# Reshaping a minibinder against a mycobacterial excisionase

The target was an excisionase from Mycobacteriaceae: MNPADFDRITVVLAELDRDGIRTPTYETVLRWAKVGKVRAVNVGANRFLVHRNDVRGMVTPKPLAGGAA

The starting design was a helical minibinder of 93 residues: MSEEERRRERRREALKRYKAYSKRHKAFLKKVEEFKRKKKAGKASKKEYLALAKEGEELQGEIMRILHMLDASVEVKDKALDEYYKIGDELAA

Structure prediction before any mutation:
């Protein structure tokens, strides 16, 4: 685990917004962290650090039928 | 119509939601203080804890939506979240 890959949801969303990427709501990312759709570290009651690349992957269009290459 | 008008409308809507949020937030804080007193007296229930935790999550989501509509900075958003983080810790303790 590289700690530099994790950050507060607010920070990760701000990074995506600066890059011009459609951002989900804070509540959506929080839910992803809770259900394990993105790697996350629970650091308190309802408080998570989330993996920035996993969040980006959730909002990036998926390749069709691809996977092997 | 114009981008300026759209921005003004969004800001107006956000402030309207904030007024409603502010009323809910004040009522919620009173409930938190009542719960803390009951907990100190050994009279708090798990049911009360869960209800407050859920209400806190709902209010947290609402303020984050409002702040997003206002184009608030990360620092402003994190400051608002810190309040809910502290409350969550207090309820769980």
């Amino acid at each position: 685990m590289n700690p530099a890959d994790f950050d507060r949801i607010t920070v990760v969303l701000a990074e995506l917004d600066r890059d011009g990427i459609r951002t989900p709501t804070y509540e959506t990312v929080l839910r992803w962290a809770k259900v394990g759709k993105v790697r996350a570290v629970n650091v308190g009651a309802n408080r998570f650090l989330v993996h920035r690349n996993d969040v980006r992957g959730m909002v990036t269009p998926k390749p069709l039928a691809g996977g092997a290459a | 119509m114009s981008e300026e008008e759209r921005r003004r409308e969004r800001r107006r809507e956000a402030l309207k939601r904030y007024k409603a949020y502010s009323k809910r937030h004040k009522a919620f804080l009173k409930k938190v203080e009542e719960f803390k007193r009951k907990k100190k007296a050994g009279k708090a229930s798990k049911k009360e804890y869960l209800a407050l935790a859920k209400e806190g999550e709902e209010l947290q989501g609402e303020i984050m939506r409002i702040l997003h509509m206002l184009d608030a900075s990360v620092e402003v958003k994190d400051k608002a979240l810190d309040e809910y983080y502290k409350i969550g810790d207090e309820l769980a303790a």

Let's begin with the site. The target's helices supplied Thr10, Val11 and Ala14, along with Tyr26, Glu27, Leu30 and Lys34. Its loops contributed Arg8, Thr23, Pro24, Thr25, Ala45 and Asn46, and its strands added Gly44 and Arg47.

Nothing was measured in a lab: the structures were computed, and so was the effect of every swap. A script chose the swaps, and each variant was built on and compared with the best design so far, which I'll call the incumbent.

## 1. Gln60Tyr

Gln60Tyr, in the binder's second helix, scored below the starting design. The swap traded a flexible amide for a bulky aromatic ring. Neither design could be placed reliably on the target, so contacts could not explain the drop, and Gln60 stayed.

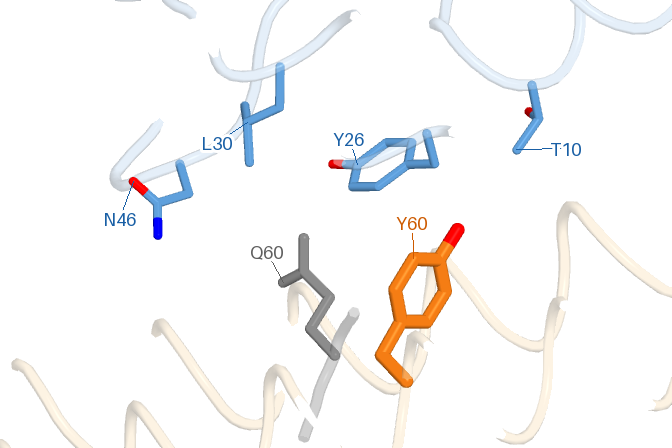
Gln60Tyr with target Thr10, Tyr26, Leu30 and Asn46, showing the old side chain in gray, the new one in orange and target residues in blue. Here and below, any dashes link polar atoms that lie close in one sampled model; the discussion ignores those that don't recur across predictions.

## 2. Tyr85Gln

Over in the third helix, Tyr85Gln ranked lower than the start. This was the opposite exchange, a ring for an amide. With no trustworthy picture of either complex, I can't point to a lost contact. The binder kept Tyr85.

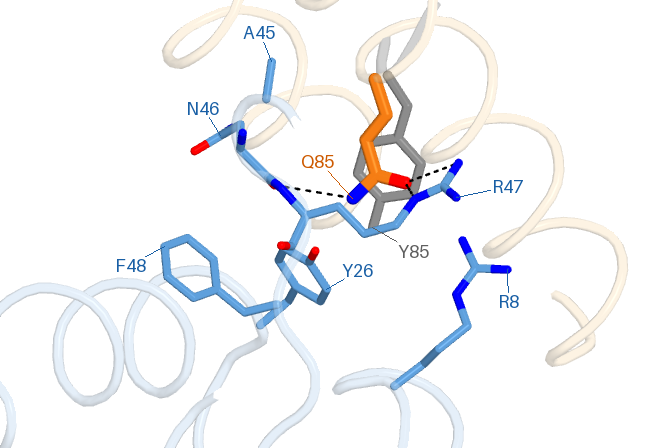
Tyr85Gln with target Arg8, Tyr26 and the stretch from Ala45 to Phe48.

## 3. Glu57Phe

Glu57Phe scored below the start as well. It put a hydrophobic ring in place of a negative charge on the second helix. The binder's position on the target remained uncertain, which left the cause open, and the swap was dropped.

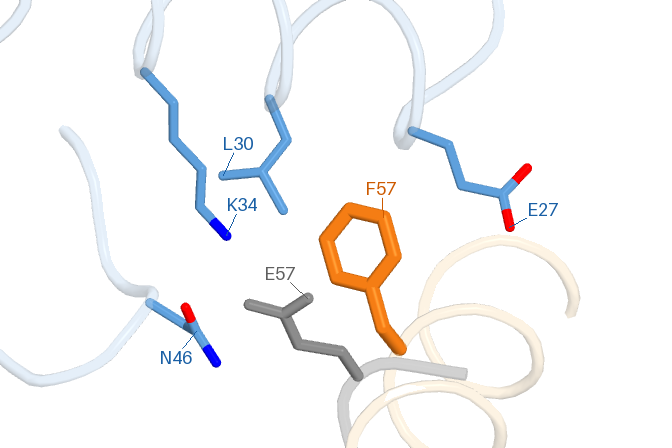
Glu57Phe with target Glu27, Leu30, Lys34 and Asn46.

## 4. Gly61Tyr

With Gly61Tyr, the design ranked lower. A second-helix position that had no side chain received one of the largest, but no dependable arrangement emerged to show what it met. The start remained the incumbent.

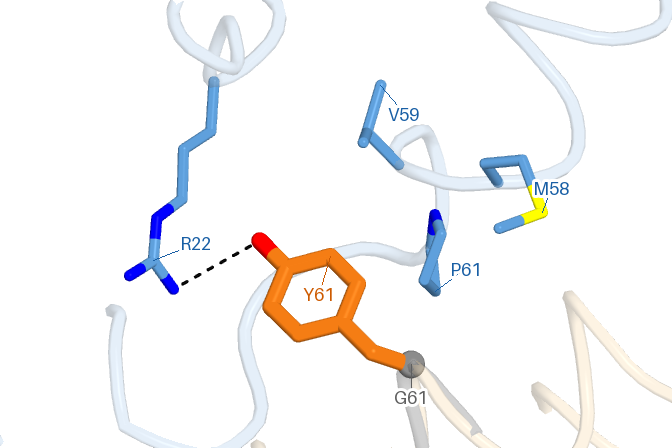
Gly61Tyr with target Arg22, Met58, Val59 and Pro61, the old binder overlaid on the new pose.

## 5. Tyr49Lys/Asp89Glu

The pair Tyr49Lys/Asp89Glu scored above the start and became the incumbent. Now the modelled complex was definite enough to read. Binder Lys49, in the second helix, made no consistent contact with the target, while Glu89, in the third, just grazed target Ala45.

Glutamate carries the same charge as aspartate and reaches one carbon farther, which may have helped. But so faint a contact hardly explained the gain, and because the swaps arrived together, neither could claim the credit. Both were carried forward.

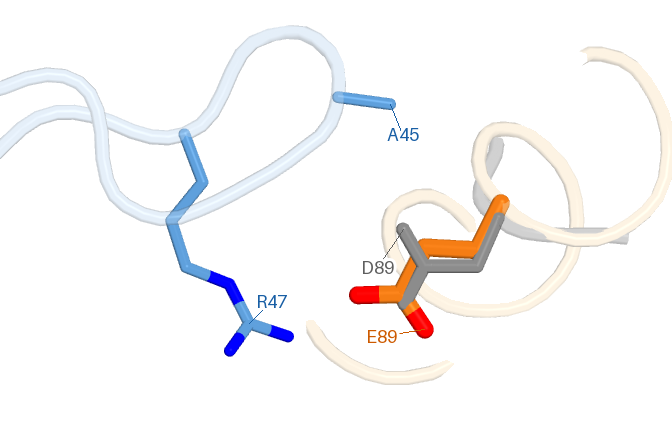
Asp89Glu with target Ala45 and Arg47.

## 6. Leu81Asp

Leu81Asp ranked far lower than the new incumbent. From the binder's third helix, Leu81 had rested against target Tyr26; with aspartate there, the binder lost its well-defined placement. Leucine offers an aromatic ring a nonpolar surface, whereas aspartate is shorter, charged and costly to pull out of water. The likely reading was that this spot needed hydrophobic contact, and Leu81 stayed.

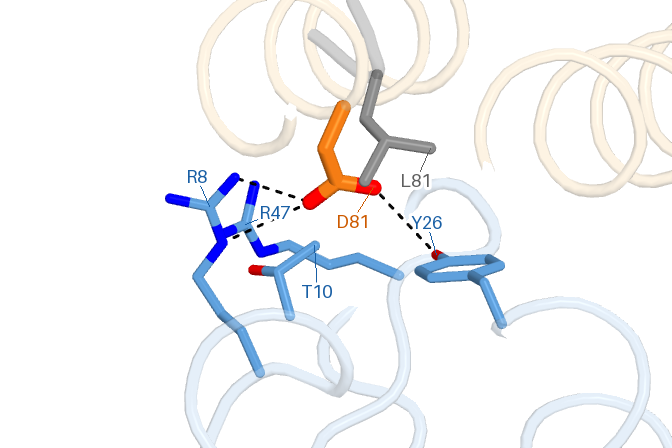
Leu81Asp with target Arg8, Thr10, Tyr26 and Arg47.

## 7. Gly88Trp

Gly88Trp, farther along the third helix, scored far above the incumbent and was kept. Glycine had only brushed target Ala45. Tryptophan lay against both Ala45 and Asn46, and next door, binder Glu89 gained a hydrogen bond to the backbone of Ala45.

Notice that one swap changed the contacts of two residues. The broad indole ring probably filled open space beside this target loop and steadied its neighbour. Replacing glycine also tends to stabilize a helix, which may have contributed.

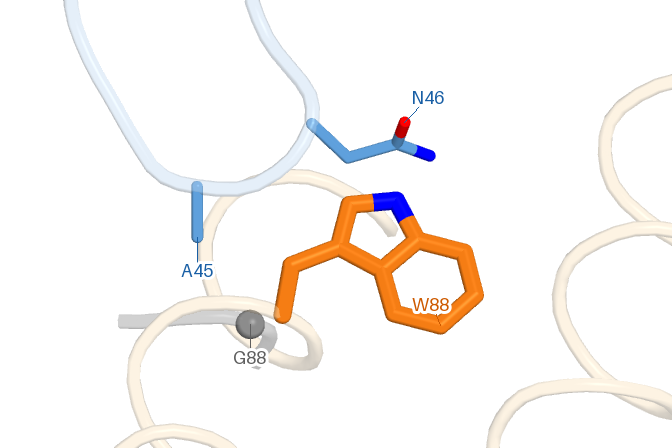
Gly88Trp with target Ala45 and Asn46.

## 8. Gly61Phe/Lys77His

Together, Gly61Phe/Lys77His ranked far lower, and neither swap was kept. Binder Gly61 had sat just within reach of target Glu27, and Lys77, in the third helix, had skimmed target Thr10. The variant had no reliable docking arrangement. A phenyl ring may have crowded Glu27, but the shorter, mostly neutral histidine at 77 could also have been responsible.

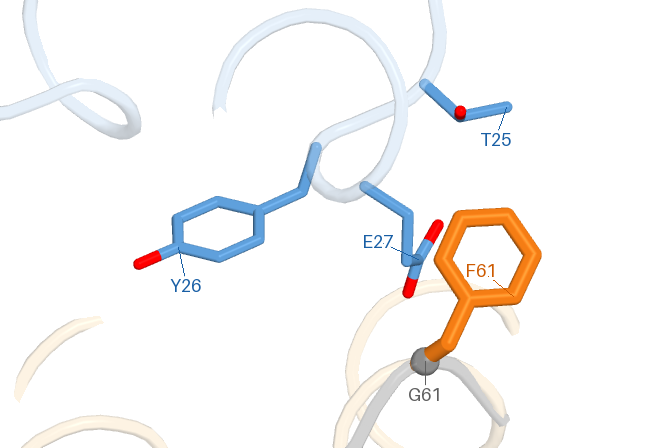
Gly61Phe with target Thr25, Tyr26 and Glu27, the variant overlaid on the earlier design's pose.

## 9. Glu57Asn/Gly61Trp

The variant carrying Glu57Asn/Gly61Trp scored far below the incumbent and was set aside. Binder Glu57 had formed a salt bridge with target Lys34, which neutral asparagine could not reproduce. One helical turn away, tryptophan added bulk where glycine had lightly met target Glu27.

Either change might explain why the complex became uncertain. Still, tyrosine, phenylalanine and tryptophan at 61 had now all appeared in lower-ranked variants, suggesting little room there, although only tyrosine was tried alone.

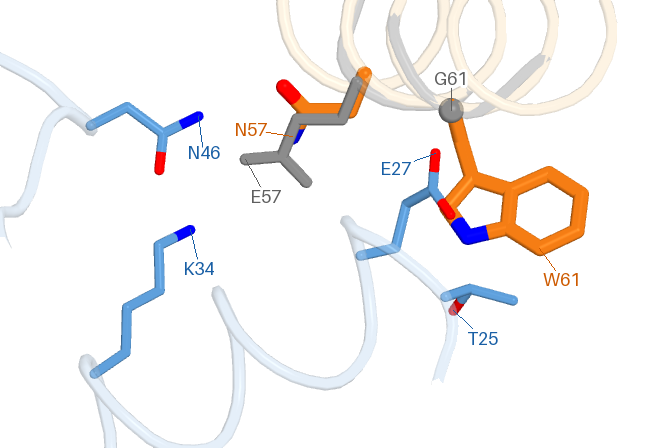
Glu57Asn/Gly61Trp with target Thr25, Glu27, Lys34 and Asn46, the variant overlaid on the earlier design's pose.

## 10. Asp78Asn/Glu89Asn

Asp78Asn/Glu89Asn ranked far lower than the incumbent. Consider what these two third-helix acids had been doing. Asp78 had made a salt bridge with target Arg8 while both hydrogen bonding to and nestling against target Thr10. Glu89 had held its hydrogen bond to the backbone of target Ala45.

With both neutralized, the binder found no clear position. Asparagine keeps roughly the shape of aspartate, so lost charge was the natural suspect at 78, while at 89 both charge and reach were lost. The two effects could not be separated, and both acids stayed.

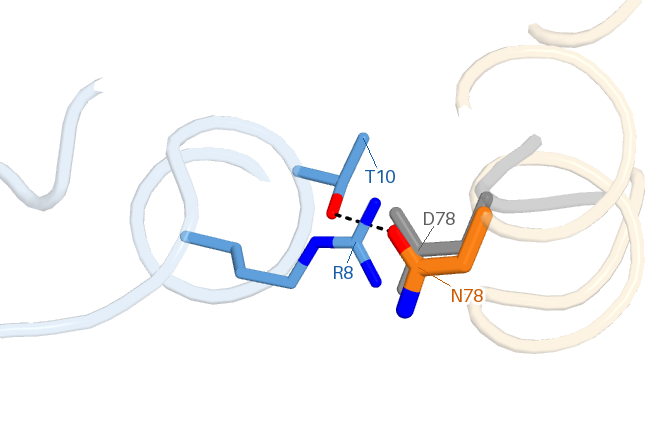
Asp78Asn with target Arg8 and Thr10.

## 11. Ala92Glu

Near the binder's C-terminus, Ala92Glu scored about level with the incumbent. Alanine had made no lasting contact, whereas the longer glutamate reached target Ala45 and leaned on it. So an added contact did not guarantee a better design, perhaps because this one gave the new charge no partner. Ala92 was retained.

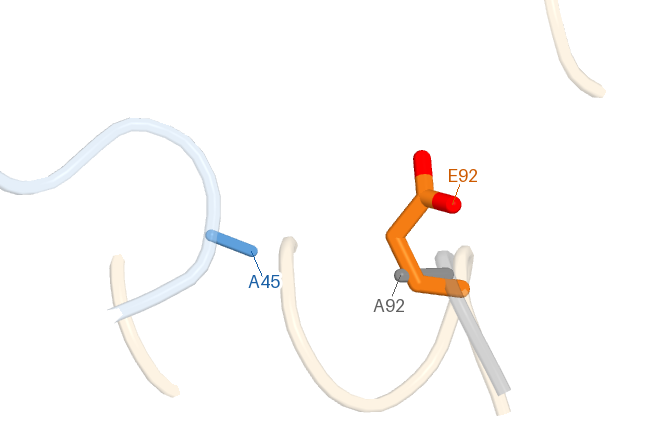
Ala92Glu with target Ala45.

## 12. His68Lys

His68Lys ranked higher, and this variant took over as the incumbent. From the second helix, histidine had made only glancing contact with target Thr23; lysine formed a hydrogen bond to that residue's backbone. Loops often leave backbone carbonyls exposed, and a long, flexible side chain tipped with a donor plausibly reached this one more easily than a short ring could.

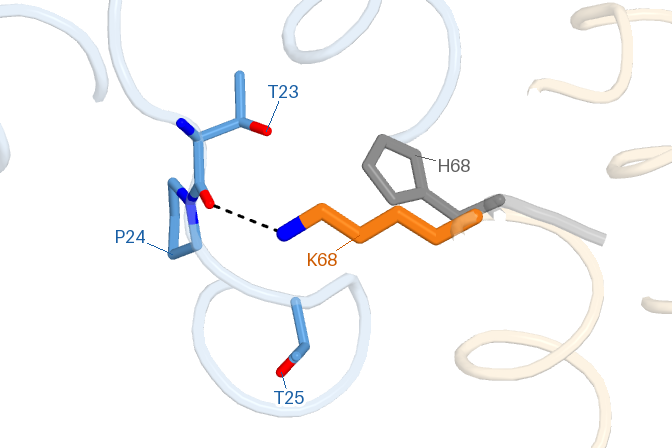
His68Lys with target Thr23, Pro24 and Thr25.

## 13. Glu89Tyr

With Glu89Tyr, the design scored far below the incumbent. Binder Glu89 had been hydrogen bonded to the backbone of target Ala45, and the tyrosine variant could no longer be placed with confidence. A slender carboxylate suits a backbone amide, while a rigid ring may have missed that geometry or crowded the binder's own Trp88. Glu89 stayed.

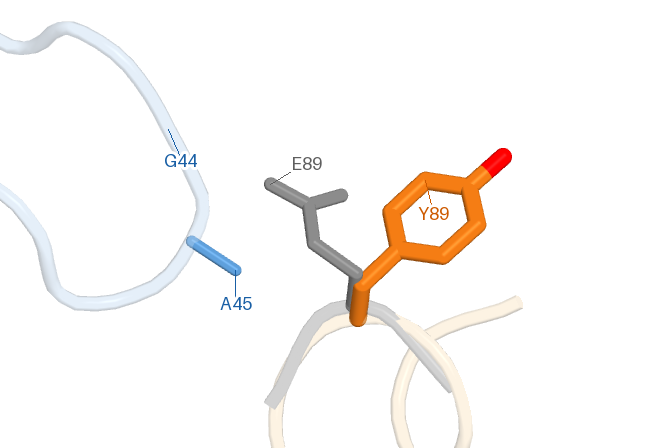
Glu89Tyr with target Gly44 and Ala45, the variant overlaid on the earlier design's pose.

## 14. Asp78Pro

Asp78Pro ranked far lower and was discarded. Proline had no way to replace aspartate's salt bridge to target Arg8 or its hydrogen bond to target Thr10, and no convincing complex emerged. Proline also lacks the backbone hydrogen that a helix relies on, so it may have distorted the third helix too.

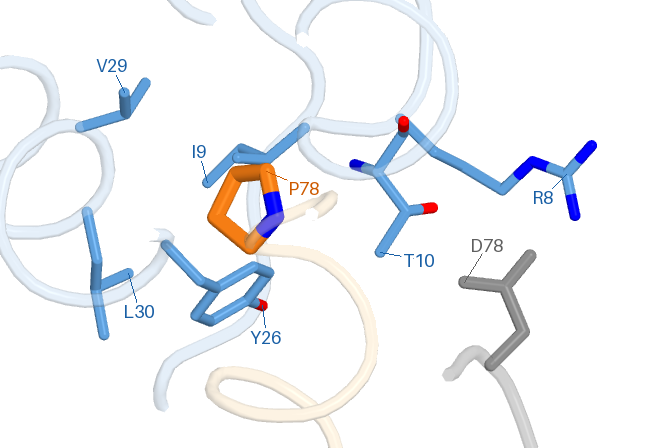
Asp78Pro with target Arg8, Ile9, Thr10 and Tyr26, the variant overlaid on the earlier design's pose.

## 15. Glu57Arg

The charge reversal Glu57Arg scored far below the incumbent. In this incumbent, binder Glu57 only brushed target Glu27 and Lys34, without the salt bridge seen earlier. Arginine kept a marginal contact with Lys34 alone.

Such small changes in contact did not account for so large a drop. Repulsion between arginine and Lys34 was a reasonable guess, since charges act without touching. The binder kept Glu57.

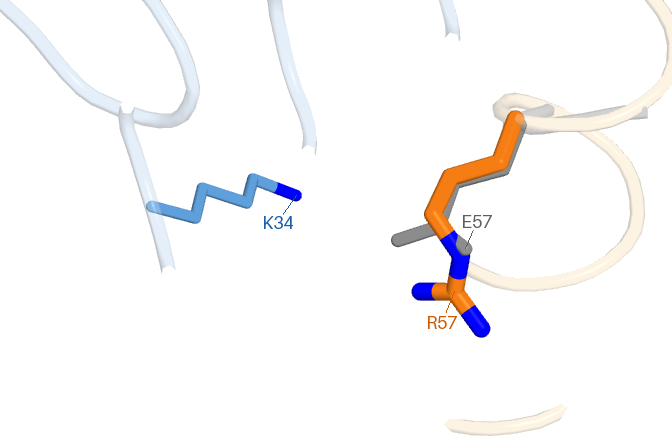
Glu57Arg with target Lys34.

## 16. Asp78Glu

Asp78Glu ranked far lower than the incumbent and was not adopted. Aspartate had engaged target Arg8 and Thr10 at once; with glutamate, the binder's placement became unreliable. The charge was unchanged, so charge alone was apparently not enough. The extra carbon probably moved the carboxylate away from the spot where it could serve both partners.

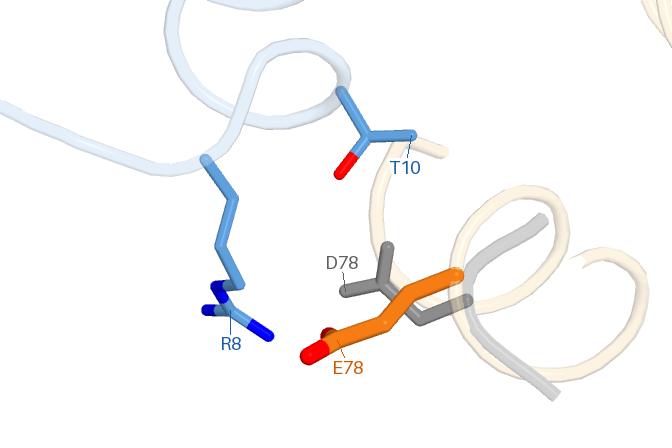
Asp78Glu with target Arg8 and Thr10, the variant overlaid on the earlier design's pose.

## The resulting design

The best design overall was variant 12, carrying Tyr49Lys/His68Lys/Gly88Trp/Asp89Glu. It ranked far higher than the start, and its interface was predicted with confidence.

Its sequence was: MSEEERRRERRREALKRYKAYSKRHKAFLKKVEEFKRKKKAGKASKKEKLALAKEGEELQGEIMRILKMLDASVEVKDKALDEYYKIWEELAA

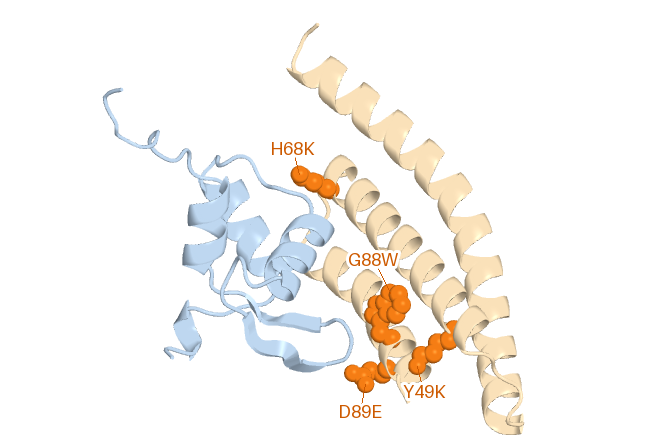
The whole final complex, with the target in pale blue, the binder in pale orange and the side chains that differ from the start as orange spheres.

## What this target wants from a binder

So what should you take away? The predictions favored an interface carried mostly by the binder's third helix. At one end, nonpolar Val74 sat against target Thr10 and Val11, and a short acid, Asp78, linked target Arg8 and Thr10. In the middle, hydrophobic Leu81 met target Tyr26, while Tyr85 hydrogen bonded to Tyr26 and lay against target Arg47. At the other end, the target's Ala45 and Asn46 were best served by a large aromatic at binder position 88, with glutamate at 89 reaching the Ala45 backbone.

On the second helix, the predictions favored a long donor, Lys68, for the backbone of target Thr23. Binder Gln60 offered a polar partner to target Glu27, and Met64 added nonpolar contact with Tyr26. Met64 and Val74 were never swapped, so their roles rested on the modelled structure alone.

As for what to avoid, the predictions went against aspartate at 81, glutamate or proline at 78, tyrosine at 60 or 89, and glutamine at 85. They also favored keeping the acid at 57, near target Lys34, and, more tentatively, keeping large rings out of position 61.